# Side-chain substitutions in a minibinder against a fungal Zn(2)-C6 protein

The target is a Zn(2)-C6 fungal-type domain-containing protein from Aureobasidium melanogenum, and the sequence used may be just one domain of it. The binding site is a largely helical surface near the C-terminus, where nonpolar side chains lie among charged ones.

Target sequence: MSASPTHANSQTRHRGKQTKAACIPCRKRKSKCDGVRPSCKCCISKATPCQYSVTPGVTQQQAMKNQLEAYKHVLSLLRESTMEDAEVLVKMIKSRDSLSDAVVDIQAATRQHYSRDP

Starting design, a 91-residue helical minibinder: SERKELLKALTKAIKSSDDEEEKKKLIKKLREYLEAKKNGKAPAARKLRRRIILMFAQFLRDSEKLEQISSMSDEEIYEFIKELLKALEAQ

Backbone model:
């Protein structure tokens, strides 16, 4: 009588969203990417710089959805804020090298761990 | 300590900025926040806290540190702002 206590592993693996987003070079080559940071195996073997456009463990589709939500958040802040607060937000957007850099910093500054309101 | 690291980084970023008008605006808001907290004016203090953290983001280009500041408790951010104002006025 042999017991096989491996049931936990198979269950989490088939949740379906575990396909890691490929790094930019692998996506361009249409090659399978192992998703290893800082460089995937394929980029190491080809001696090419490895770059990821998404957070590890997140699918391309989920990353685009997260980005859309981040942009909607910033637009909501601009719409709902006083002109004085909106001026600060506009200055951040204009001073950063990219829109995504500005949005990351705005989200970090406005995402609160504790809400003061009931 | 993490709070000392945050304070040091933010103080350096503000002092190294050549935008003197934005530095003056920030210092004024820091003082207004501390006054509102002392007088128990919670709605005003909440509004000032949100604006102050946005203004920090104008000086500090470090989203991880900004996240740490924005997640502070009321007691933590009050002490942080007191120490920051003290450091900025020590010149």
């Amino acid at each position: 009588m042999s017991a096989s206590p491996t049931h936990a592993n198979s269950q989490t693996r088939h949740r379906g969203k575990q396909t890691k987003a490929a790094c930019i070079p692998c996506r361009k080559r249409k090659s399978k990417c192992d998703g290893v940071r800082p460089s995937c195996k394929c980029c190491i073997s080809k001696a090419t710089p490895c770059q990821y456009s998404v957070t590890p463990g997140v699918t391309q589709q989920q990353a685009m959805k997260n980005q859309l939500e981040a942009y909607k958040h910033v637009l909501s802040l601009l719409r709902e804020s006083t002109m004085e607060d909106a001026e600060v937000l506009v200055k951040m957007i204009k001073s950063r090298d990219s829109l995504s850099d500005a949005v990351v910093d705005i989200q970090a500054a406005t995402r609160q761990h504790y809400s003061r309101d009931p | 300590s993490e709070r000392k690291e945050l304070l040091k980084a933010l103080t350096k970023a503000i002092k190294s900025s050549d935008d003197e008008e934005e530095k003056k605006k920030l210092i004024k808001k820091l003082r207004e926040y501390l006054e509102a907290k002392k007088n128990g004016k919670a709605p005003a203090a909440r509004k000032l806290r949100r604006r102050i953290i946005l203004m920090f983001a104008q000086f500090l280009r470090d989203s991880e540190k900004l996240e740490q500041i924005s997640s502070m408790s009321d007691e933590e951010i009050y002490e942080f702002i007191k120490e920051l104002l003290k450091a900025l006025e020590a010149q």

All structures and binding changes here come from computational prediction of each variant, not from measurement. Each variant is compared with the parent sequence, the best design up to that point.

At the start, binder helix 3 lies against target Val88, Leu89 and Met92, with Arg51 forming salt bridges to target Glu84 and Asp85. The following loop meets target Ser95 and Arg96, helix 4 runs from target Val104 to His113, and helix 2 approaches target Lys91. Residues discussed here with numbers of 82 or higher belong to the target, and the rest to the binder.

## Helix 4 and the preceding loop

S71A, in helix 4, scores level with the parent sequence and is not kept. Alanine rests against target His113 as serine does, suggesting that this contact has no need of a hydroxyl.

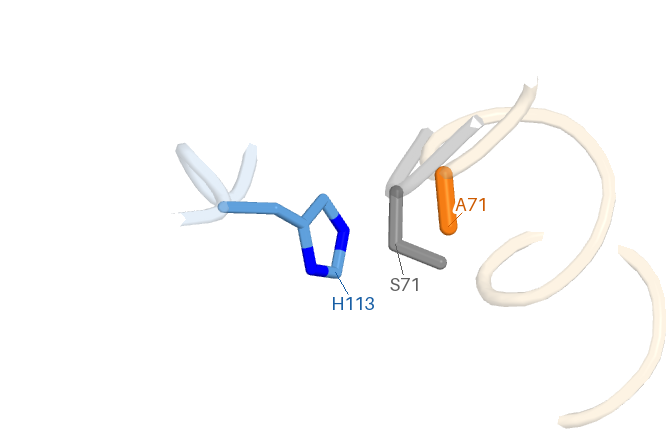
S71A beside target His113, with the old side chain gray, the new one orange and target residues blue, as in all the close-ups. Each close-up shows one of several predicted models, with close polar atoms joined by dashes; some don't hold up in repeat predictions, and the text doesn't count them.

Combining K25R in helix 2 with S70P in helix 4 decreases predicted affinity, and the pair is dropped. In the parent sequence, Lys25 sits near the like charge of target Lys91, while Ser70 hydrogen-bonds to the backbone of target Ala108 and touches Ala109. The variant cannot be placed reliably on the target. Arginine retains the positive charge, and proline removes a hydroxyl and may distort the helix, but neither substitution is tested alone.

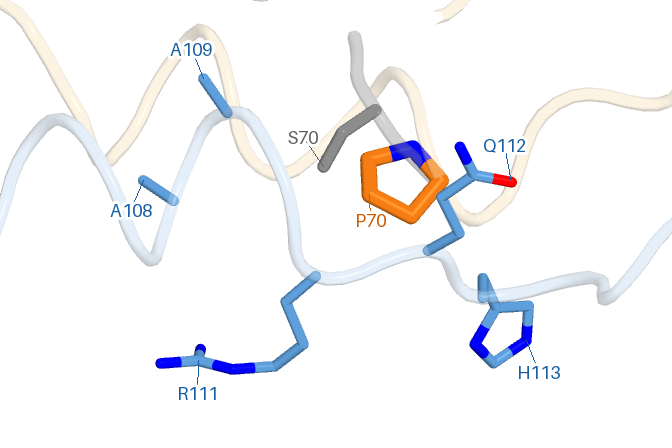
S70P, with the variant laid onto the earlier design's pose, near target Ala108, Ala109 and Arg111 to His113.

The loop substitution R61P leaves predicted affinity about the same and is not retained. Proline still contacts target Arg96. It gives up a hydrogen bond to the Ser95 backbone but removes a positive charge beside Arg96, and binder Ser63 gains a backbone hydrogen bond to target Asp105. These effects may cancel.

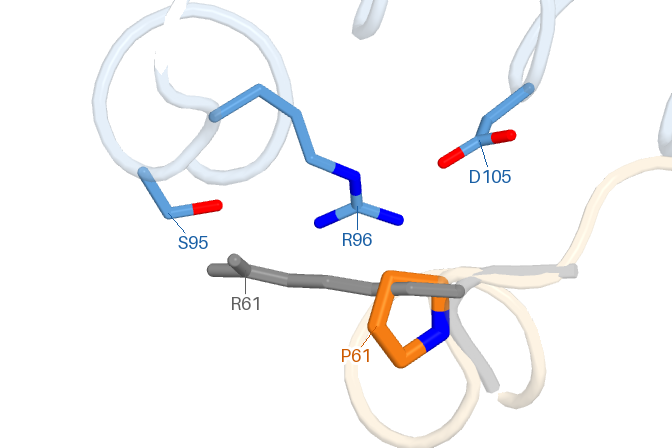
R61P with target Ser95, Arg96 and Asp105.

## Helices 3 and 4 along the site

Together, R46M and A57G in helix 3 are computed to be favorable, and both enter the parent sequence. Position 46 is peripheral: arginine grazes target Asp117, and methionine grazes Tyr114. Gly57 keeps the backbone hydrogen bond to target Arg96 but lacks alanine's contact with Met92. Removing the methyl group might let the helix settle closer, although the contacts do not explain the gain and either substitution could be responsible.

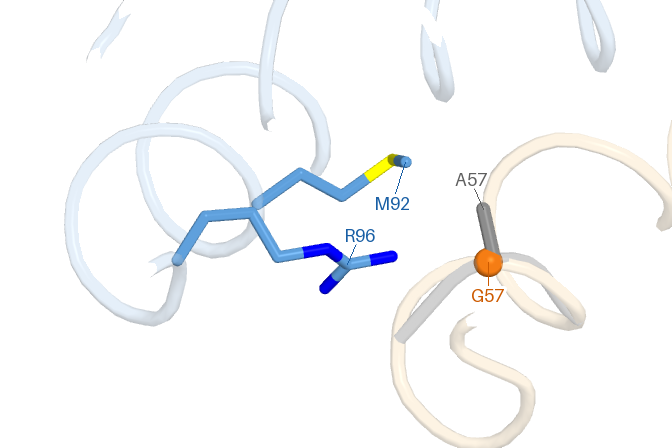
A57G, with the old binder laid onto the new pose, beside target Met92 and Arg96.

Predicted affinity increases with S70N, which is carried forward. Serine hydrogen-bonds to the backbone of target Ala108, whereas asparagine reaches the backbones of both Ala108 and Arg111, keeps the Ala109 contact and adds His113. The longer amide, able to donate and accept hydrogen bonds, appears well suited to this exposed main chain. The gain comes despite the loss of binder Arg51's hydrogen bond to target Thr82 and Leu54's contact with Thr110.

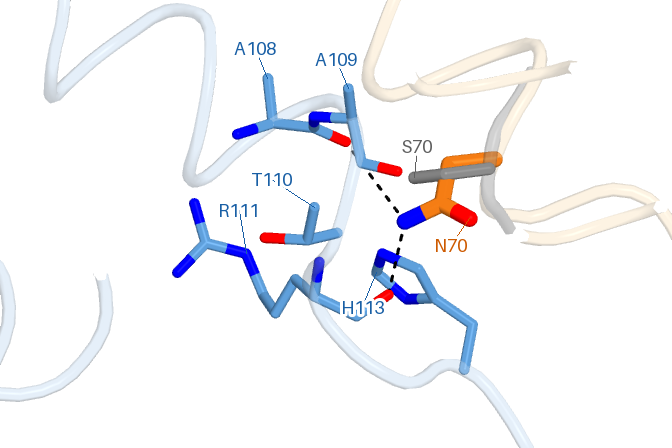
S70N with target Ala108 to Arg111 and His113.

Q58Y, in helix 3, scores above the parent sequence and is adopted. Glutamine lies against target Val88, while tyrosine lies against Lys91 and Met92 and makes a backbone hydrogen bond to Arg96. The ring plausibly offers a broad surface for the methionine and the aliphatic part of the lysine.

Neighboring contacts shift too. Binder Lys25 gains a salt bridge with target Glu87, Arg51 recovers Thr82, and Leu54 reaches Met92. Binder Leu60 and Ser63 lose backbone hydrogen bonds to Arg96 and Asp105, respectively, and Asn70 leaves Ala109.

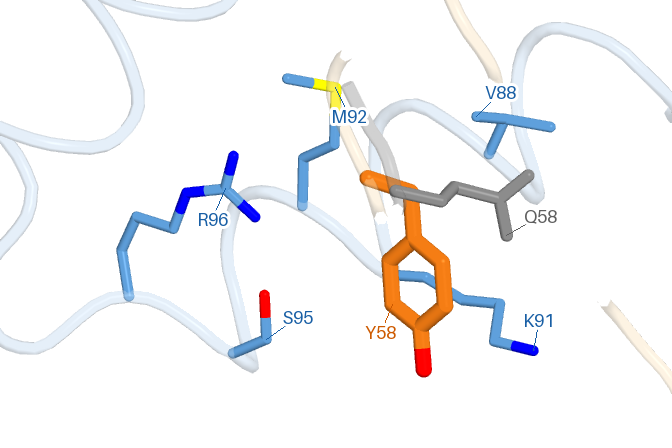
Q58Y with target Val88, Lys91, Met92, Ser95 and Arg96.

## The loop, helix 4 and the periphery

On this parent sequence, R61P again makes no appreciable difference to predicted affinity and is set aside. Proline keeps the contact with target Arg96 and loses both the packing and the hydrogen bond at Ser95, while binder Ser63 regains its backbone bond to Asp105. The arginine appears dispensable in both backgrounds.

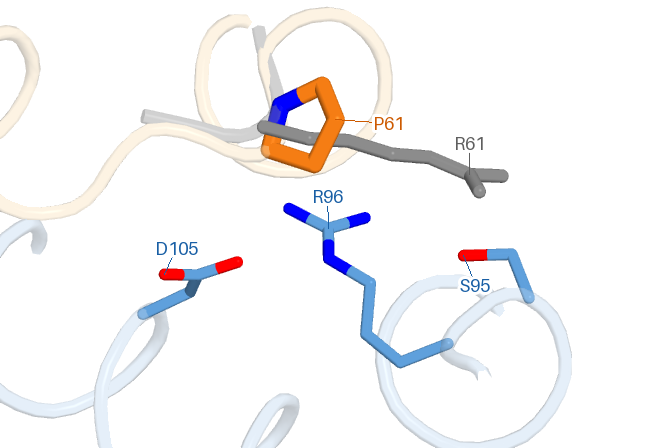
R61P among target Ser95, Arg96 and Asp105.

S63Y, in helix 4, is computed to be unfavorable and is discarded. Tyrosine contacts target Val104 just as serine does, so the extra bulk finds no new partner. Binder Gly57 and Tyr58 lose their backbone hydrogen bonds to target Arg96, and Arg61 trades its bond to Ser95 for one to Arg96. Although Leu66 and Asn70 gain contact with target Ala109, the ring may be too large for this spot.

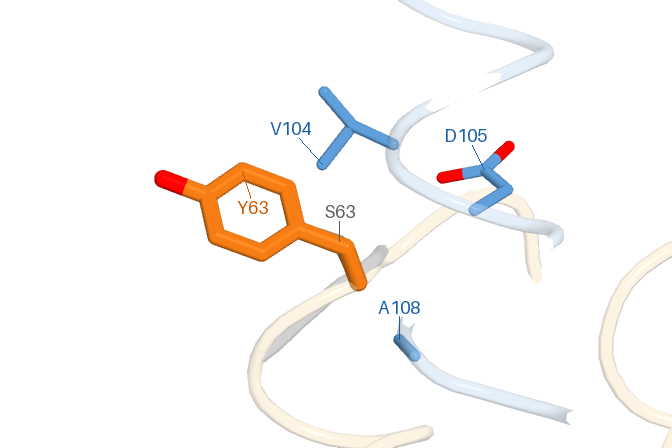
S63Y with target Val104, Asp105 and Ala108.

Repeating S71A gives a variant that scores alongside the parent sequence, so serine stays. Either small side chain maintains the contact with target His113.

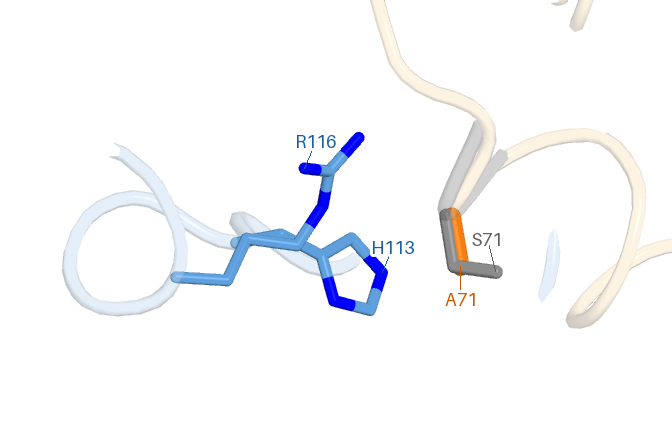
S71A near target His113 and Arg116.

Predicted affinity holds steady with K24E in helix 2, and the substitution is not kept. Neither residue contacts the target consistently, which probably explains why reversing the charge is tolerated. Binder Leu54 loses its contact with target Met92 at no evident cost.

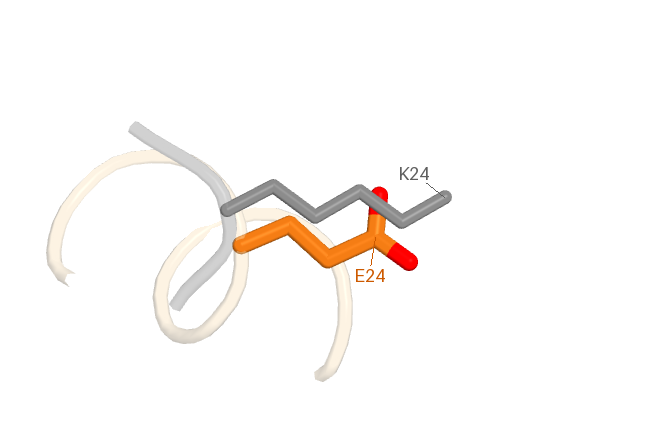
K24E, with no target residue close enough to be drawn.

S63A is computed to be neutral and is not adopted. Alanine keeps the contact with target Val104 and adds a backbone hydrogen bond to Asp105, while binder Leu66 reaches Ala109. As with tyrosine here, the backbone bonds from Gly57 and Tyr58 to target Arg96 give way to one from Arg61. That exchange alone is therefore unlikely to explain the S63Y result, leaving side-chain size as a more plausible cause.

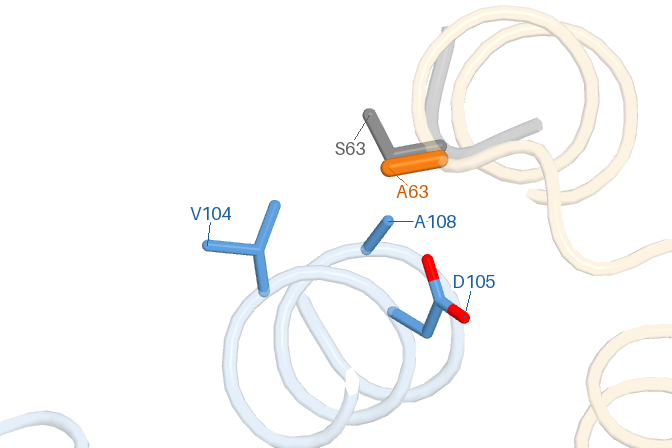
S63A with target Val104, Asp105 and Ala108.

Pairing T11V with S63A also scores on a par with the parent sequence, and neither is retained. Position 11, in helix 1, has no lasting target contact as threonine or valine. Ala63 makes the same contacts as before, with the same exchange at target Arg96, and binder Arg51 stops packing against Asp85. The valine adds nothing detectable.

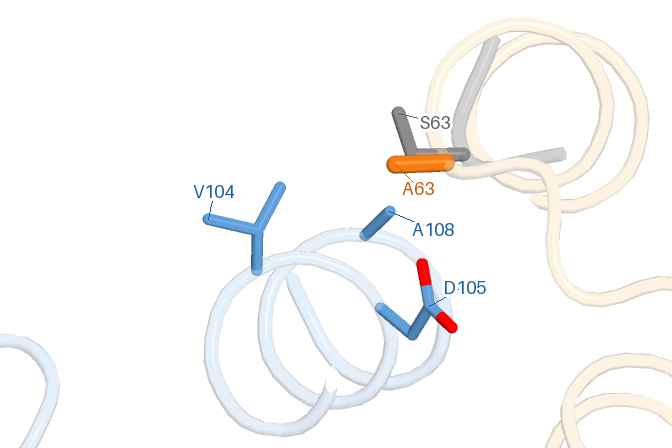
S63A in the paired variant, beside target Val104, Asp105 and Ala108.

With N70D, predicted affinity decreases sharply, and asparagine remains. Asn70 hydrogen-bonds to the backbones of target Ala108 and Arg111. Aspartate instead bonds to those of Arg111 and Gln112 and lies against Ala109 and Gln112. Binder Glu67 no longer packs against Arg111, Ser71 leaves His113, and Arg50 picks up His113.

The two side chains are almost identical in shape, but a charged carboxylate cannot donate a hydrogen bond. The likely problem is the loss of a donor toward Ala108, which both serine and asparagine can supply, perhaps compounded by the cost of partly burying a charge.

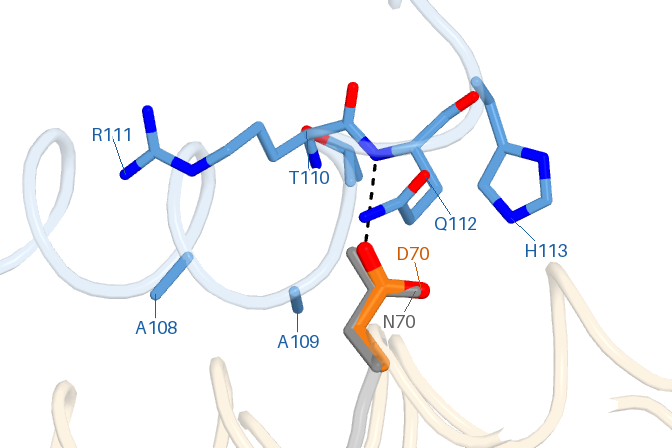
N70D with target residues Ala108 to His113.

## Charged contacts at the rim

E22L, in helix 2, scores about the same as the parent sequence and is not taken forward. The salt bridge with target Lys91 gives way to glancing contacts with Val88 and Lys91. Binder Ser63 gains its backbone bond to Asp105, while the Arg51–Thr82, Leu54–Asp85 and Gly57–Arg96 contacts lapse. The salt bridge seems to contribute little, as is common for exposed ion pairs.

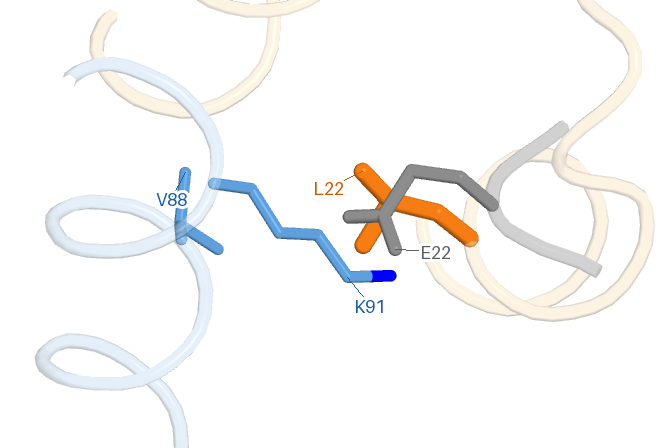
E22L with target Val88 and Lys91.

In helix 5, D74E has no clear effect on predicted affinity and is left out. Aspartate only brushes target Arg116, and the longer glutamate finds no regular partner, consistent with a position outside the main interface.

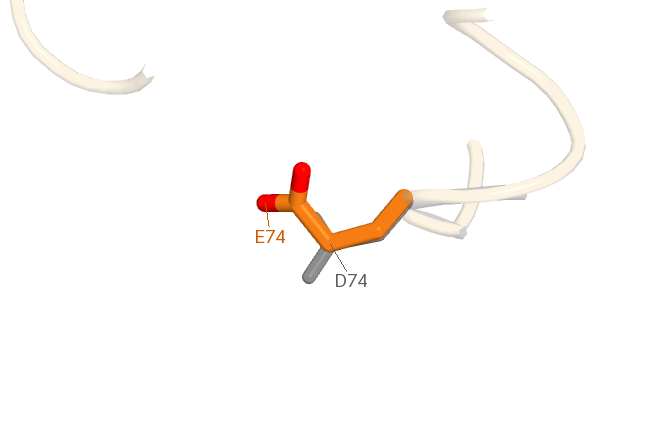
D74E, shown without target residues because none is close enough.

The helix 4 substitution E67N is computed to be neutral, so glutamate stays. Glu67 lies against target Ala108 and Arg111 and forms a salt bridge with the latter, while asparagine makes only a hydrogen bond to Arg111. An uncharged polar partner apparently serves about as well.

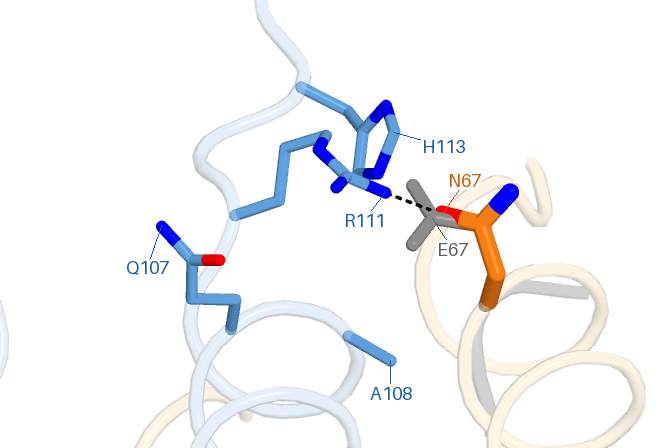
E67N with target Gln107, Ala108, Arg111 and His113.

## The nonpolar face of helix 3

A variant carrying L54P and R61D scores far below the parent sequence and is dropped. Leu54 normally sits among target Asp85, Val88, Leu89 and Met92, and Arg61 contacts Ser95 and Arg96, but the variant has no dependable binding pose. Proline within helix 3 could disrupt both the helix and its packing. That is the likelier cause, since Arg61 is replaceable by proline, though an effect of aspartate cannot be excluded.

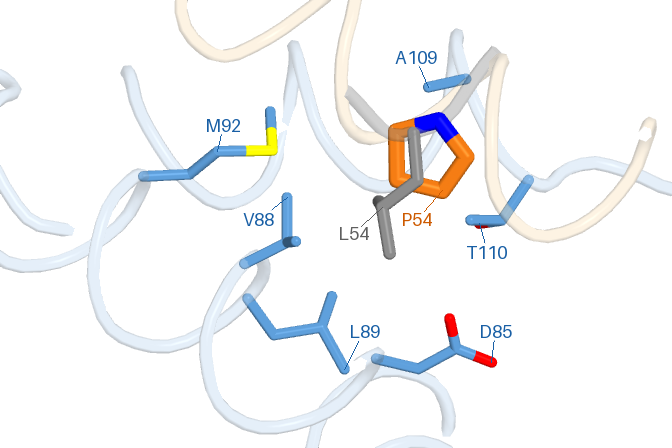
L54P, with the variant laid onto the earlier design's pose, near target Asp85, Val88, Leu89, Met92, Ala109 and Thr110.

L54M leaves predicted affinity essentially unchanged and is not kept. Methionine retains target Asp85 and Leu89 and exchanges Val88 and Met92 for Thr110, while binder Arg51 loses its hydrogen bond to Thr82. A flexible nonpolar chain of similar volume seems able to fill the same space.

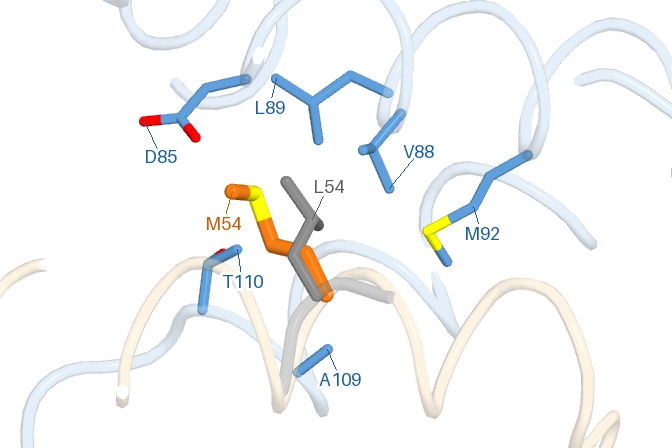
L54M with target Asp85, Val88, Leu89, Met92, Ala109 and Thr110.

L54F decreases predicted affinity, and leucine is retained. Phenylalanine keeps target Asp85, Val88 and Leu89 and extends to Ala109 and Thr110, and binder Asn70 regains Ala109. The Met92 contact and the Arg51–Thr82 bond are lost, but methionine loses both without penalty. The contacts thus do not explain the decrease; the larger, rigid ring may simply fit less well between the target helices.

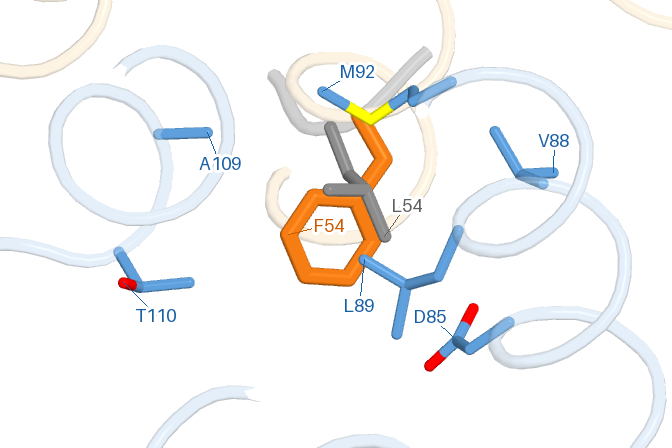
L54F with target Asp85, Val88, Leu89, Met92, Ala109 and Thr110.

## The complex and the site's preferences

The best design carries R46M, A57G, Q58Y and S70N. It scores far above the starting design, and its interface is predicted with confidence.

Final sequence: SERKELLKALTKAIKSSDDEEEKKKLIKKLREYLEAKKNGKAPAAMKLRRRIILMFGYFLRDSEKLEQINSMSDEEIYEFIKELLKALEAQ

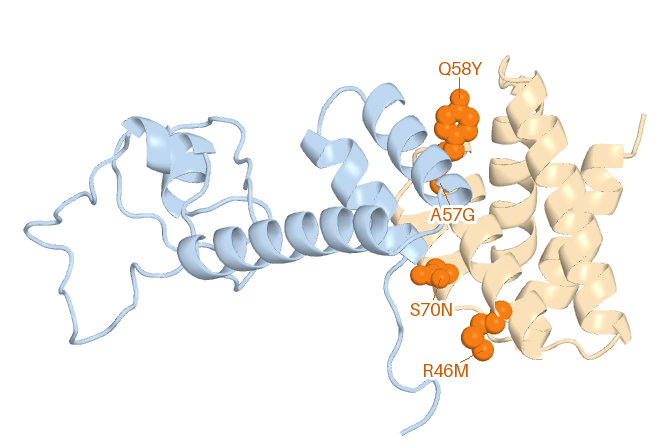
The whole final complex, with the target pale blue, the binder pale orange and side chains that differ from the start as orange spheres.

The predictions favor an interface carried by binder helices 3 and 4. Position 54 suits leucine or methionine against the patch around target Leu89, position 58 a tyrosine against Lys91 and Met92, and position 70 a neutral hydrogen-bond donor, best asparagine, facing the Ala108 and Arg111 backbones. Small side chains suit position 63, by target Val104, and suffice at 71, by His113. Gly57 and Met46 are supported only as a pair.

Binder Ile53, Met55 and Leu66 add nonpolar packing, and Arg51 pairs with target Glu84 and Asp85, but none of these is tested by substitution. The charges at binder positions 22, 24, 61 and 67 appear individually replaceable. The predictions argue against aspartate at 70, phenylalanine at 54 and tyrosine at 63, and, on the weaker evidence of double substitutions, against proline within either interface helix.